# Side-chain swaps in a minibinder against the SD2-5 lectin domain

The target was the bulb-type lectin domain of the Arabidopsis thaliana G-type lectin S-receptor-like serine/threonine-protein kinase SD2-5.

Target sequence: FGGSQMNYINNDGIFLESNNSAFGFGFVTTQDSVTLFTLSIIHKSSTKLIWSANRASPVSNSDKFVFDDNGNVVMEGTEVWRLDNSGKNASRIELRDSGNLVVVSVDGTSIWESFD

Starting binder: GPKEVVRFYFFKNGRVLRYQRFLYPDEEDEDGHYRIFLKDPNNPDADGELLEIADSEEEIDREFERLIAEQKALE

The two are predicted to dock like this:
Amino acid sequence: FGGSQMNYINNDGIFLESNNSAFGFGFVTTQDSVTLFTLSIIHKSSTKLIWSANRASPVSNSDKFVFDDNGNVVMEGTEVWRLDNSGKNASRIELRDSGNLVVVSVDGTSIWESFD
Amino acid sequence: GPKEVVRFYFFKNGRVLRYQRFLYPDEEDEDGHYRIFLKDPNNPDADGELLEIADSEEEIDREFERLIAEQKALE
């Protein structure tokens, strides 16, 4: 079964990779549409989506991914998905070699994880 | 400004318009500017064609919308 996860995958929408390059994170589409997207973590060799911010509510083209000065993570155009990290001293977002997307504080502790 | 911003537009003909802000000012080409690239599926060049550079999100979004309209007219 080729499924939607193995359909047309536009690598040009991936903007973050794990250090081992096994996982990518970004805007991905189904094989039947190049204008509907999910913000997803993909296991690249299998083309399997292991996590999606908006799996049930794909968004149209031209949405933004924003990691702001306050540490919030937002898909802008539709408010479909948002992480509110204000006051938690978020410093960076990492895609780890396990496929876990993690928002990390300035002291190195995890603020939010996709595996939770 | 924001720590990271990424925006894409995918055209029906397979071309992709992308901008990203880079906040790594101590690397040679990571200077905090927004850069818009146009990637063509018939050209294997990984970076695509650089179309626009701007210093603010407001300016780059305006240019991004203009380029979307221009590329749609070519579809």

Every structure and outcome here came from prediction and scoring on a computer, with nothing measured at the bench.

## Step 1: P2S and R18L

The binder's Pro2 grazed the target from Val66 to Asp69, while Arg18 had no stable contact. The pair ranked worse than the starting design. Leu18 reached target Ile9, but the binder shifted and its Lys3 lost a backbone hydrogen bond to target Phe67. Frayed strand pairing may have been the cost.

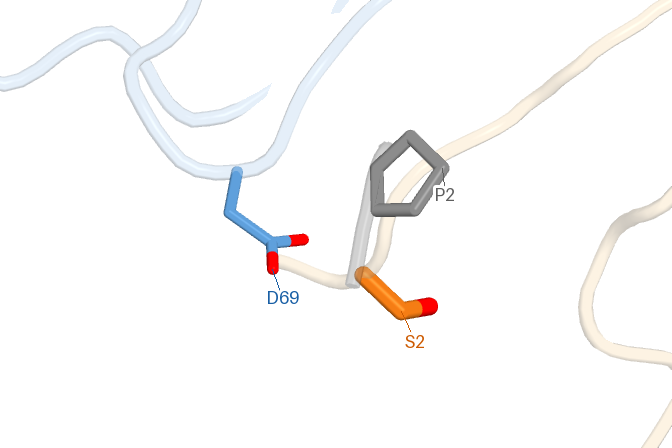
P2S near target Asp69, with the old binder overlaid on the new pose, the old side chain gray, the new one orange and the target blue. These views use one predicted model apiece and draw its polar contacts as dashes; the text follows the consensus of the predictions, so the two can differ.

## Step 2: R7S and Y9L

Binder Arg7 hydrogen-bonded to target Ser62 and lay against Lys64, while binder Tyr9 covered target Asn61 and Ser62. The calculation strongly disfavored these swaps, and no reliable placement emerged. Shrinking both side chains probably removed support for the binder's first strand.

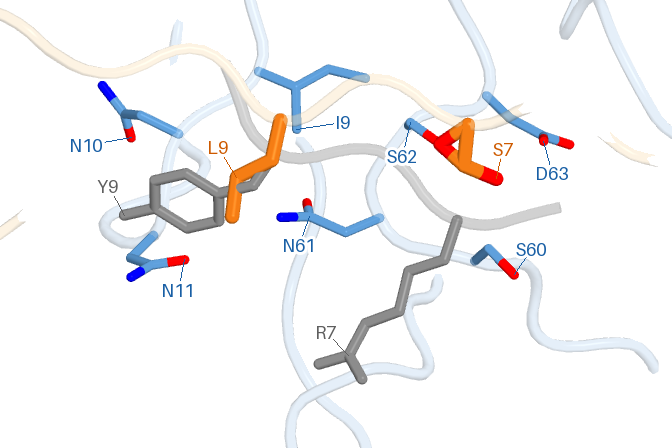
R7S and Y9L, overlaid in the new pose, with target Ile9 to Asn11 and Ser60 to Asp63.

## Step 3: K3H and K39I

Binder Lys3 rested on target Phe67 and Asp69, and binder Lys39 formed a salt bridge with target Asp12. The modelled interaction got much weaker. The pose was uncertain, though losing positive charge beside these aspartates was a plausible cause.

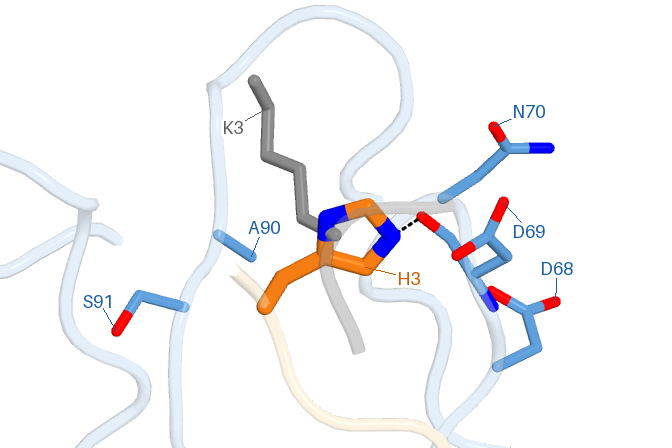
K3H, overlaid in the new pose, with target Asp68, Asp69 and Ser91.

## Step 4: K3F and F10T

This step replaced binder Lys3, beside target Phe67 and Asp69, and binder Phe10, which nestled among target Asn10, Asp12, Gly13, Phe37 and Asn61. The variant was far inferior by the score and had no dependable pose. Threonine may have been too small to replace the ring, but neither swap was isolated.

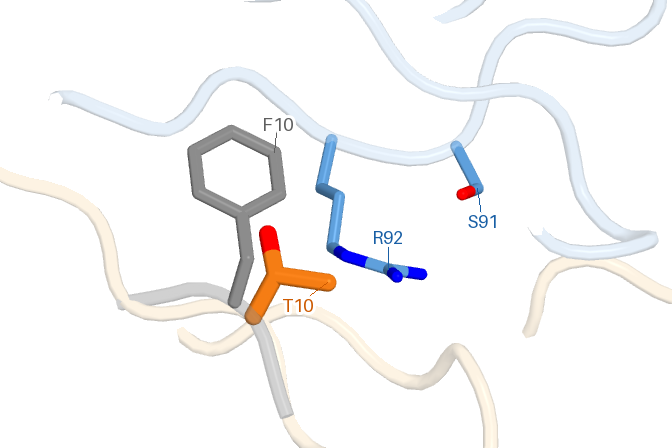
F10T, overlaid in the new pose, with target Ser91 and Arg92.

## Step 5: Y9T

Binder Tyr9, lying over target Asn61 and Ser62, was swapped alone. The design ranked far worse and could not be placed reliably. Since threonine generally suits strands, the missing ring was the likelier problem, which would also fit Y9L in step 2.

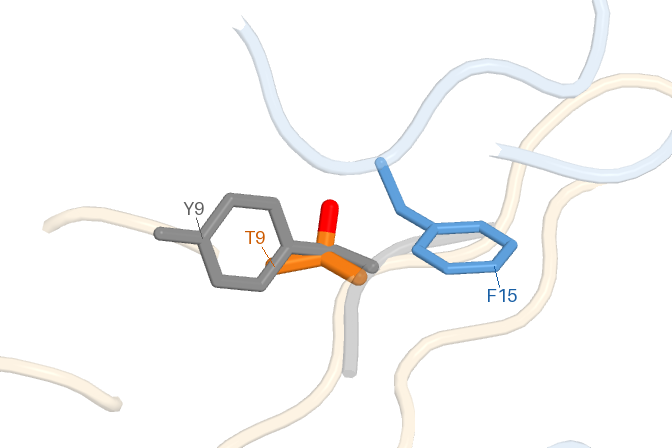
Y9T, overlaid in the new pose, with target Phe15.

## Step 6: R18W and D61Q

Binder Arg18 had no lasting partner, whereas Asp61, on the binder's helix, made a salt bridge to target Lys64. These swaps were expected to hurt badly, leaving the starting design as the running best. With no trustworthy pose, the lost charge pair and tryptophan's bulk both remained suspects.

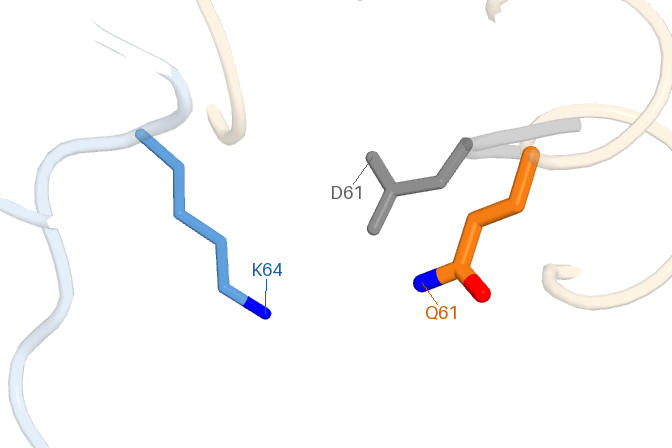
D61Q beside target Lys64.

## Step 7: Q20L

Gln20, on the binder's second strand, only brushed target Phe15. Leucine ranked better and joined the running best.

Leu20 made just light contact with target Tyr8, but the pose shifted. Binder Glu4, Arg7 and Tyr19 gained packing against target Phe1, Asp63 and Lys64, respectively, while binder Lys39 lost its salt bridge. A nonpolar side chain may have suited these aromatic surroundings, although its own contact explained little.

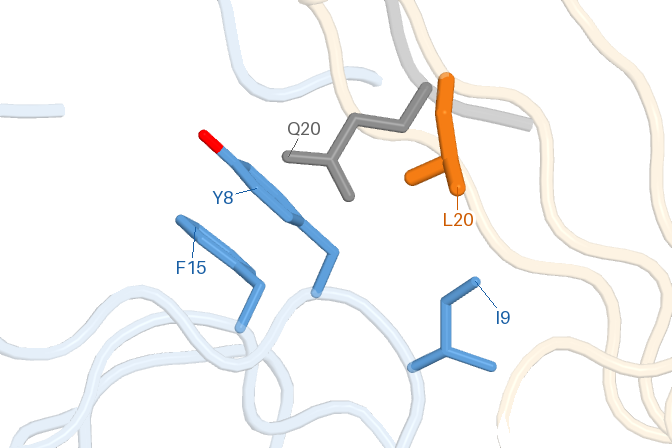
Q20L with target Tyr8, Ile9 and Phe15.

## Step 8: E4L and F8N

Binder Glu4 lay against target Phe1 and Phe67, and binder Phe8 against target Gly13 and Phe15. The modelled interaction got stronger, so both swaps were carried forward.

Leu4 kept the backbone bond to target Phe67 and settled against Phe15 and Phe65. Binder Asn8 paired its backbone with target Ser62. Replacing a charge among aromatic rings with a hydrocarbon probably helped, but this step could not divide the credit.

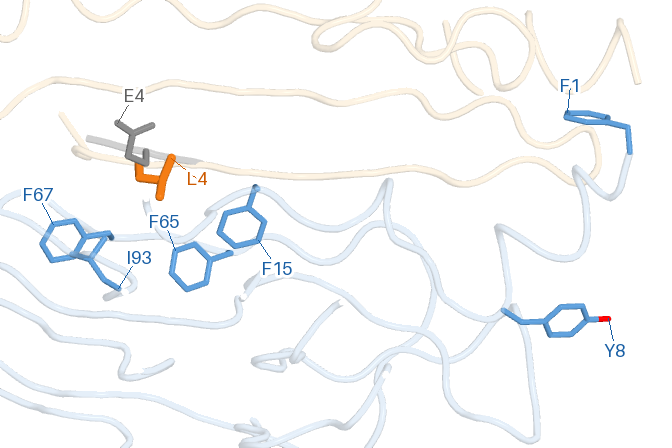
E4L among target Phe1, Phe15, Phe65 and Phe67.

## Step 9: G14N

Binder Gly14 had no consistent contact with the target. The swap left the ranking essentially unchanged and was not kept. Asn14 found no partner either, suggesting that the position lay outside the interface.

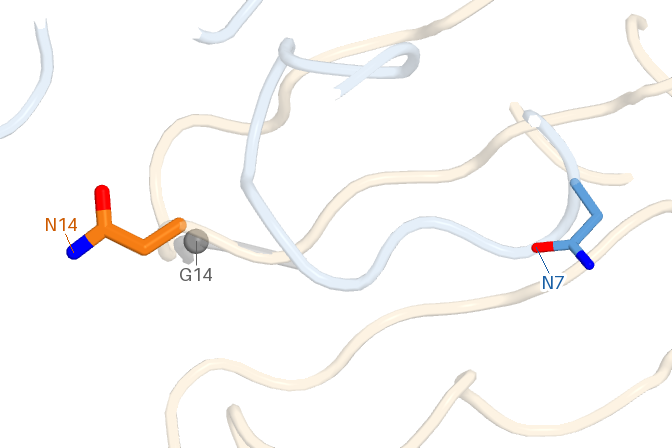
G14N with target Asn7.

## Step 10: P2S and L4E

Binder Pro2 skimmed target Val66 to Asp69, and binder Leu4 sat on target Phe15 and Phe65. The pair was heavily disfavored by the calculation. The binder adopted a different pose, with Ser2 against target Leu16 and Glu4 hydrogen-bonded to target Tyr8. Returning a charge to the aromatic patch probably contributed.

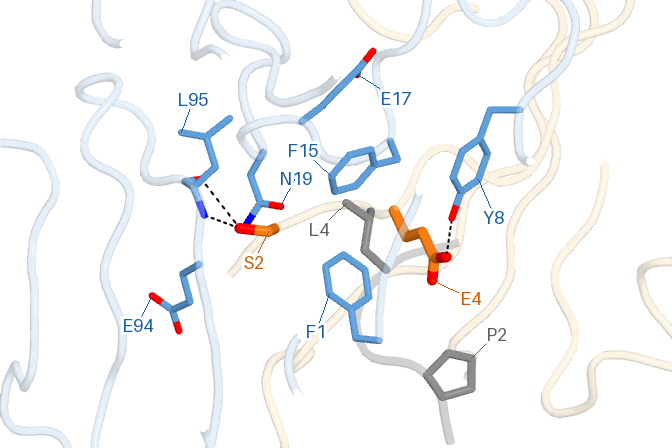
L4E and P2S, overlaid in the new pose, with target Phe1, Tyr8, Asn19 and Leu95.

## Step 11: P2S and E75Q

Binder Pro2, lightly touching target Val66 to Asp69, was now swapped along with the binder's terminal Glu75, which had no regular partner. The result ranked worse. Contacts at both positions stayed much the same and offered no clear explanation. Every variant containing P2S lost ground, so proline's rigidity may have mattered, though that swap never came alone.

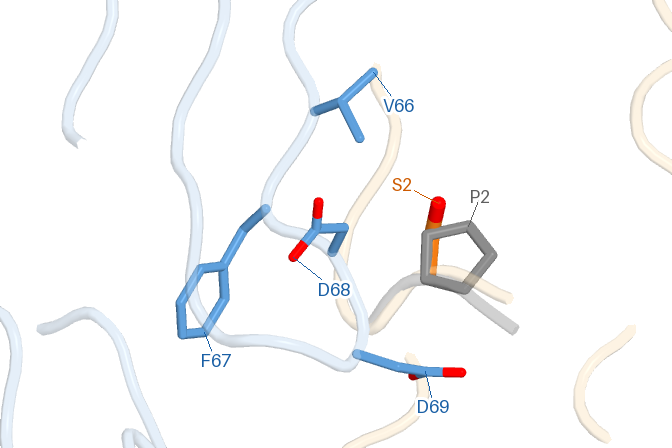
P2S beside target Val66 to Asp69.

## Step 12: F10M and K39Y

Binder Phe10 packed against target Asp12, Gly13, Phe37 and Asn61, while binder Lys39 by now had no steady partner. The variant was inferior by the score. Met10 touched target Thr29 and Phe37 but left Asp12 and Gly13. Binder Tyr39 lay along target Ile9 to Asn11, which apparently did not make up for losing the flat ring at position 10.

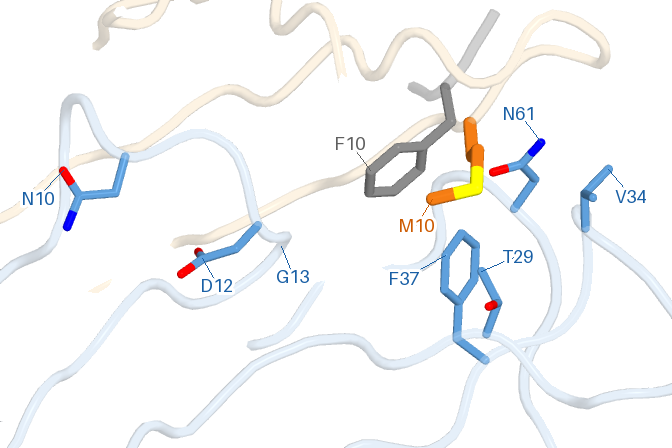
F10M with target Asp12, Gly13, Thr29, Phe37 and Asn61.

## Step 13: L4F and K39Y

Binder Leu4 contacted target Phe15 and Phe65, and binder Lys39 was still unengaged. This combination came out about level with the running best and was set aside. Phe4 kept leucine's partners and added target Met6, Leu16 and Phe67, while binder Tyr39 covered target Tyr8 to Asn11. The patch seemed to accept a ring, but the extra contacts brought no net predicted gain.

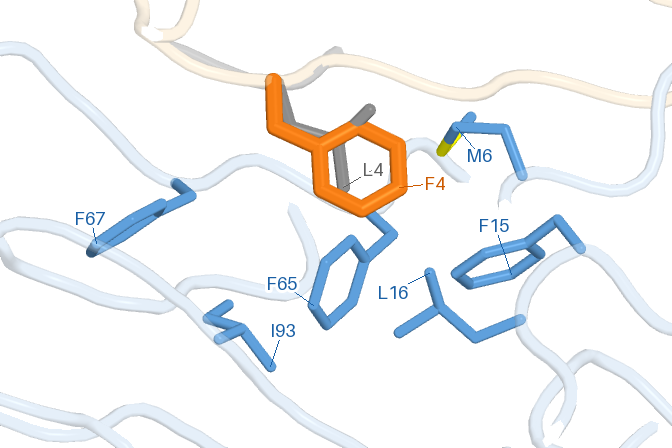
L4F among target Met6, Phe15, Leu16, Phe65 and Phe67.

## Step 14: V16S and R18M

Binder Val16 touched target Asp12, and binder Arg18 hydrogen-bonded to the target backbone at Asp12 and Ile14. The calculation favored the pair, which became part of the running best.

Ser16 had no persistent contact, while Met18 lay against target Tyr8 and Asn10. Binder Lys39 and Asp47 also gained hydrogen bonds to target Asn10. The two swaps may have let that target loop sit more comfortably against the binder.

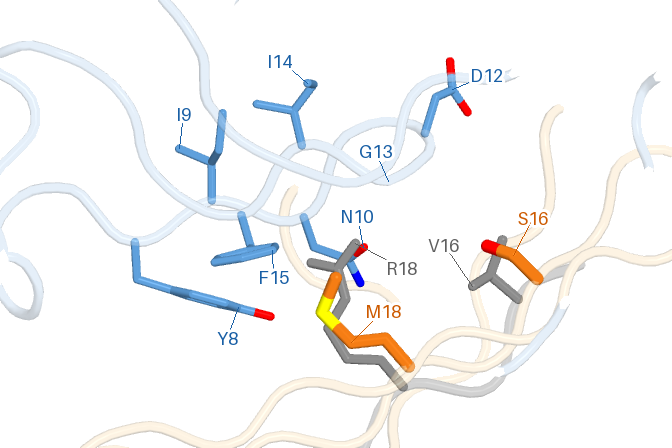
R18M and V16S with target Tyr8, Asn10, Asp12 and Ile14.

## Step 15: M18N

Binder Met18 rested on target Tyr8 and Asn10. Asparagine ranked about the same, so methionine stayed. Asn18 gave up target Tyr8 but hydrogen-bonded to Asn10, apparently an even trade of nonpolar packing for a polar contact.

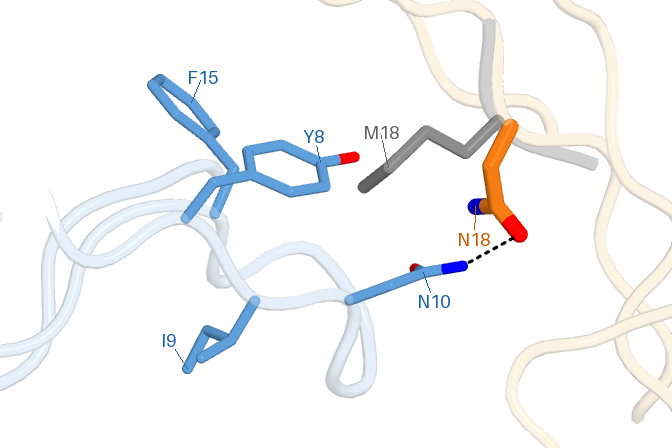
M18N near target Tyr8 and Asn10.

## Step 16: R7T

Binder Arg7 hydrogen-bonded to target Ser62 and packed against it and Lys64. The modelled interaction hardly changed, and arginine was retained. Thr7 preserved that packing and bonded to the target backbone at Ser62 and Asp63, suggesting that positive charge was dispensable here.

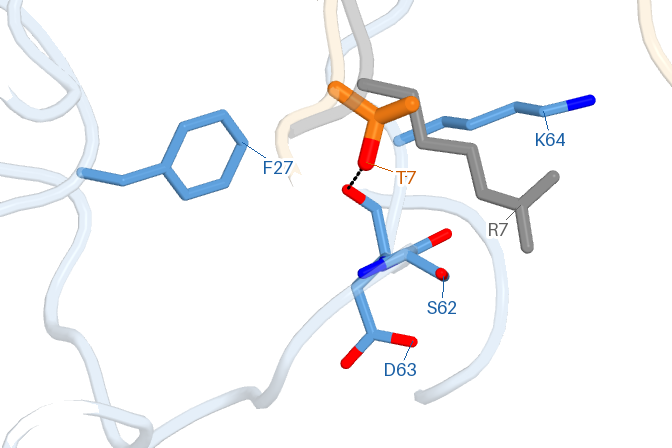
R7T with target Ser62, Asp63 and Lys64.

## Step 17: L4I

Binder Leu4, against target Phe15 and Phe65, was exchanged for its isomer. This swap was expected to hurt. Ile4 touched target Phe65 and Phe67 but no longer Phe15. Branching closer to the backbone probably cost it that reach, so shape seemed to matter as well as hydrophobicity.

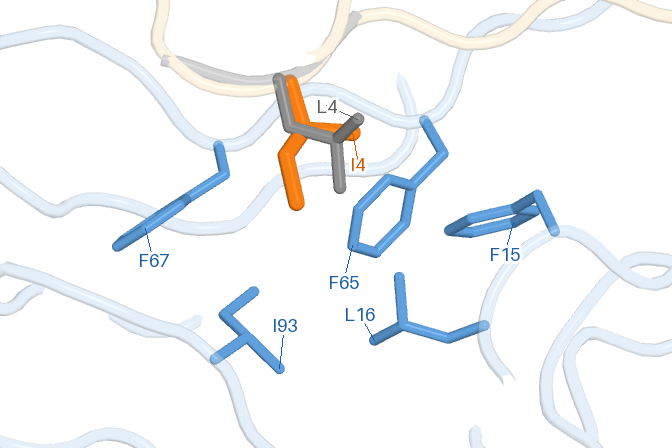
L4I among target Phe15, Phe65 and Phe67.

## Step 18: L4V and R7S

Binder Leu4 bridged target Phe15 and Phe65, and binder Arg7 lay across target Ser62 and Lys64. Shortening both ranked far worse. Val4 missed target Phe15, as isoleucine had, and binder Ser7 stopped packing against target Ser62. Binder Lys3 also lost its backbone bond to target Phe67, suggesting a loosened strand.

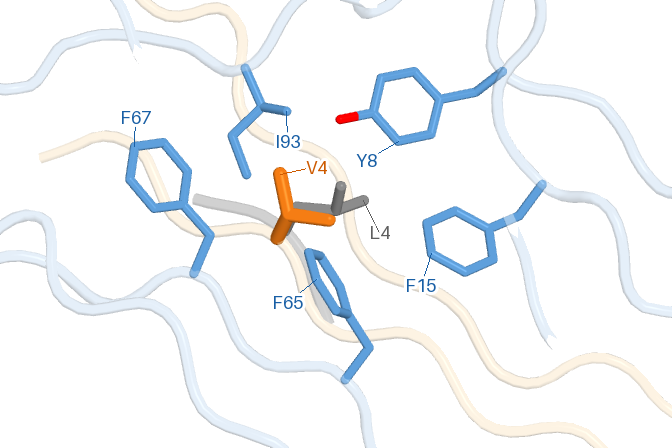
L4V with target Tyr8, Phe15, Phe65 and Phe67.

## Step 19: L4Y and F10K

Binder Leu4 occupied the target's Phe15 and Phe65 patch, while binder Phe10 met target Asp12, Gly13 and Phe37. The modelled interaction became far weaker, with no credible pose. Burying a hydroxyl or a charge beside those rings may have been costly, and either swap could have been responsible.

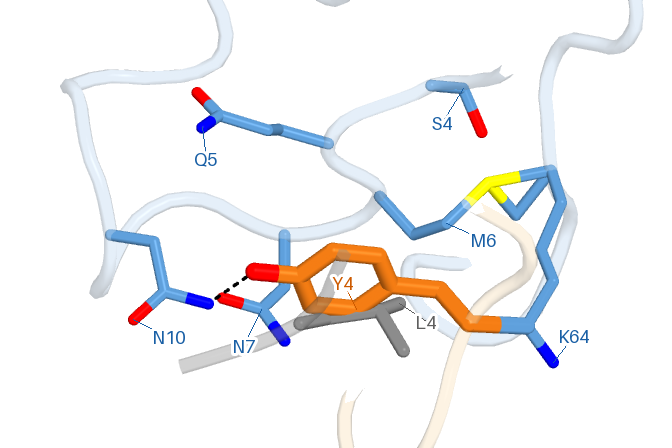
L4Y, overlaid in the new pose, with target Ser4 to Asn7, Asn10 and Lys64.

## The final design and what the predictions favored

The overall best was the design from step 14, carrying E4L, F8N, V16S, R18M and Q20L. It ranked far better than the start, and its interface was predicted with confidence.

Final binder: GPKLVVRNYFFKNGRSLMYLRFLYPDEEDEDGHYRIFLKDPNNPDADGELLEIADSEEEIDREFERLIAEQKALE

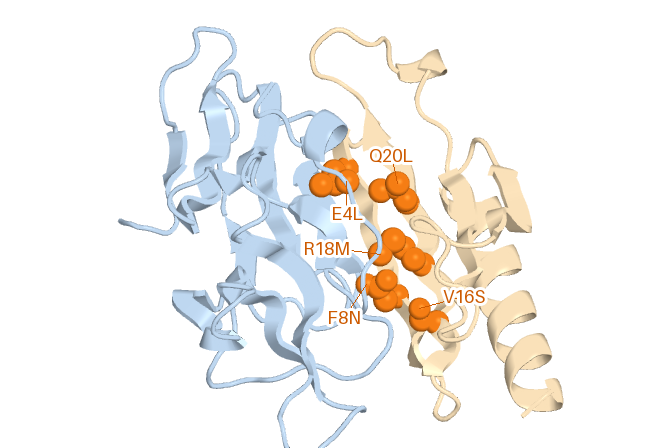
The final complex, with the target pale blue, the binder pale orange and side chains that differ from the start as orange spheres.

The predictions favored a binder whose residues 3 to 10 formed a strand hydrogen-bonded along target Asn61 to Phe67. Binder position 4 did best with a nonpolar side chain reaching target Phe15 and Phe65: leucine, or possibly phenylalanine. Position 7 accepted arginine or threonine. Aromatic rings were favored at binder position 9, over target Asn61 and Ser62, and probably at 10, against target Phe37, although Phe10 was never swapped alone.

On the binder's second strand, leucine was preferred to glutamine at 20, near target Tyr8, and either methionine or asparagine served at 18, against target Asn10. The final model also paired binder Lys3 with target Asp69, and binder Glu57 and Asp61 with target Lys64.

The clearest swaps to avoid, by the calculation, were Y9T and L4I. Paired swaps also argued, less directly, against glutamate, valine or tyrosine at binder position 4, against serine at 2 or 7, and against giving up the binder's Lys3, Phe10 or Asp61.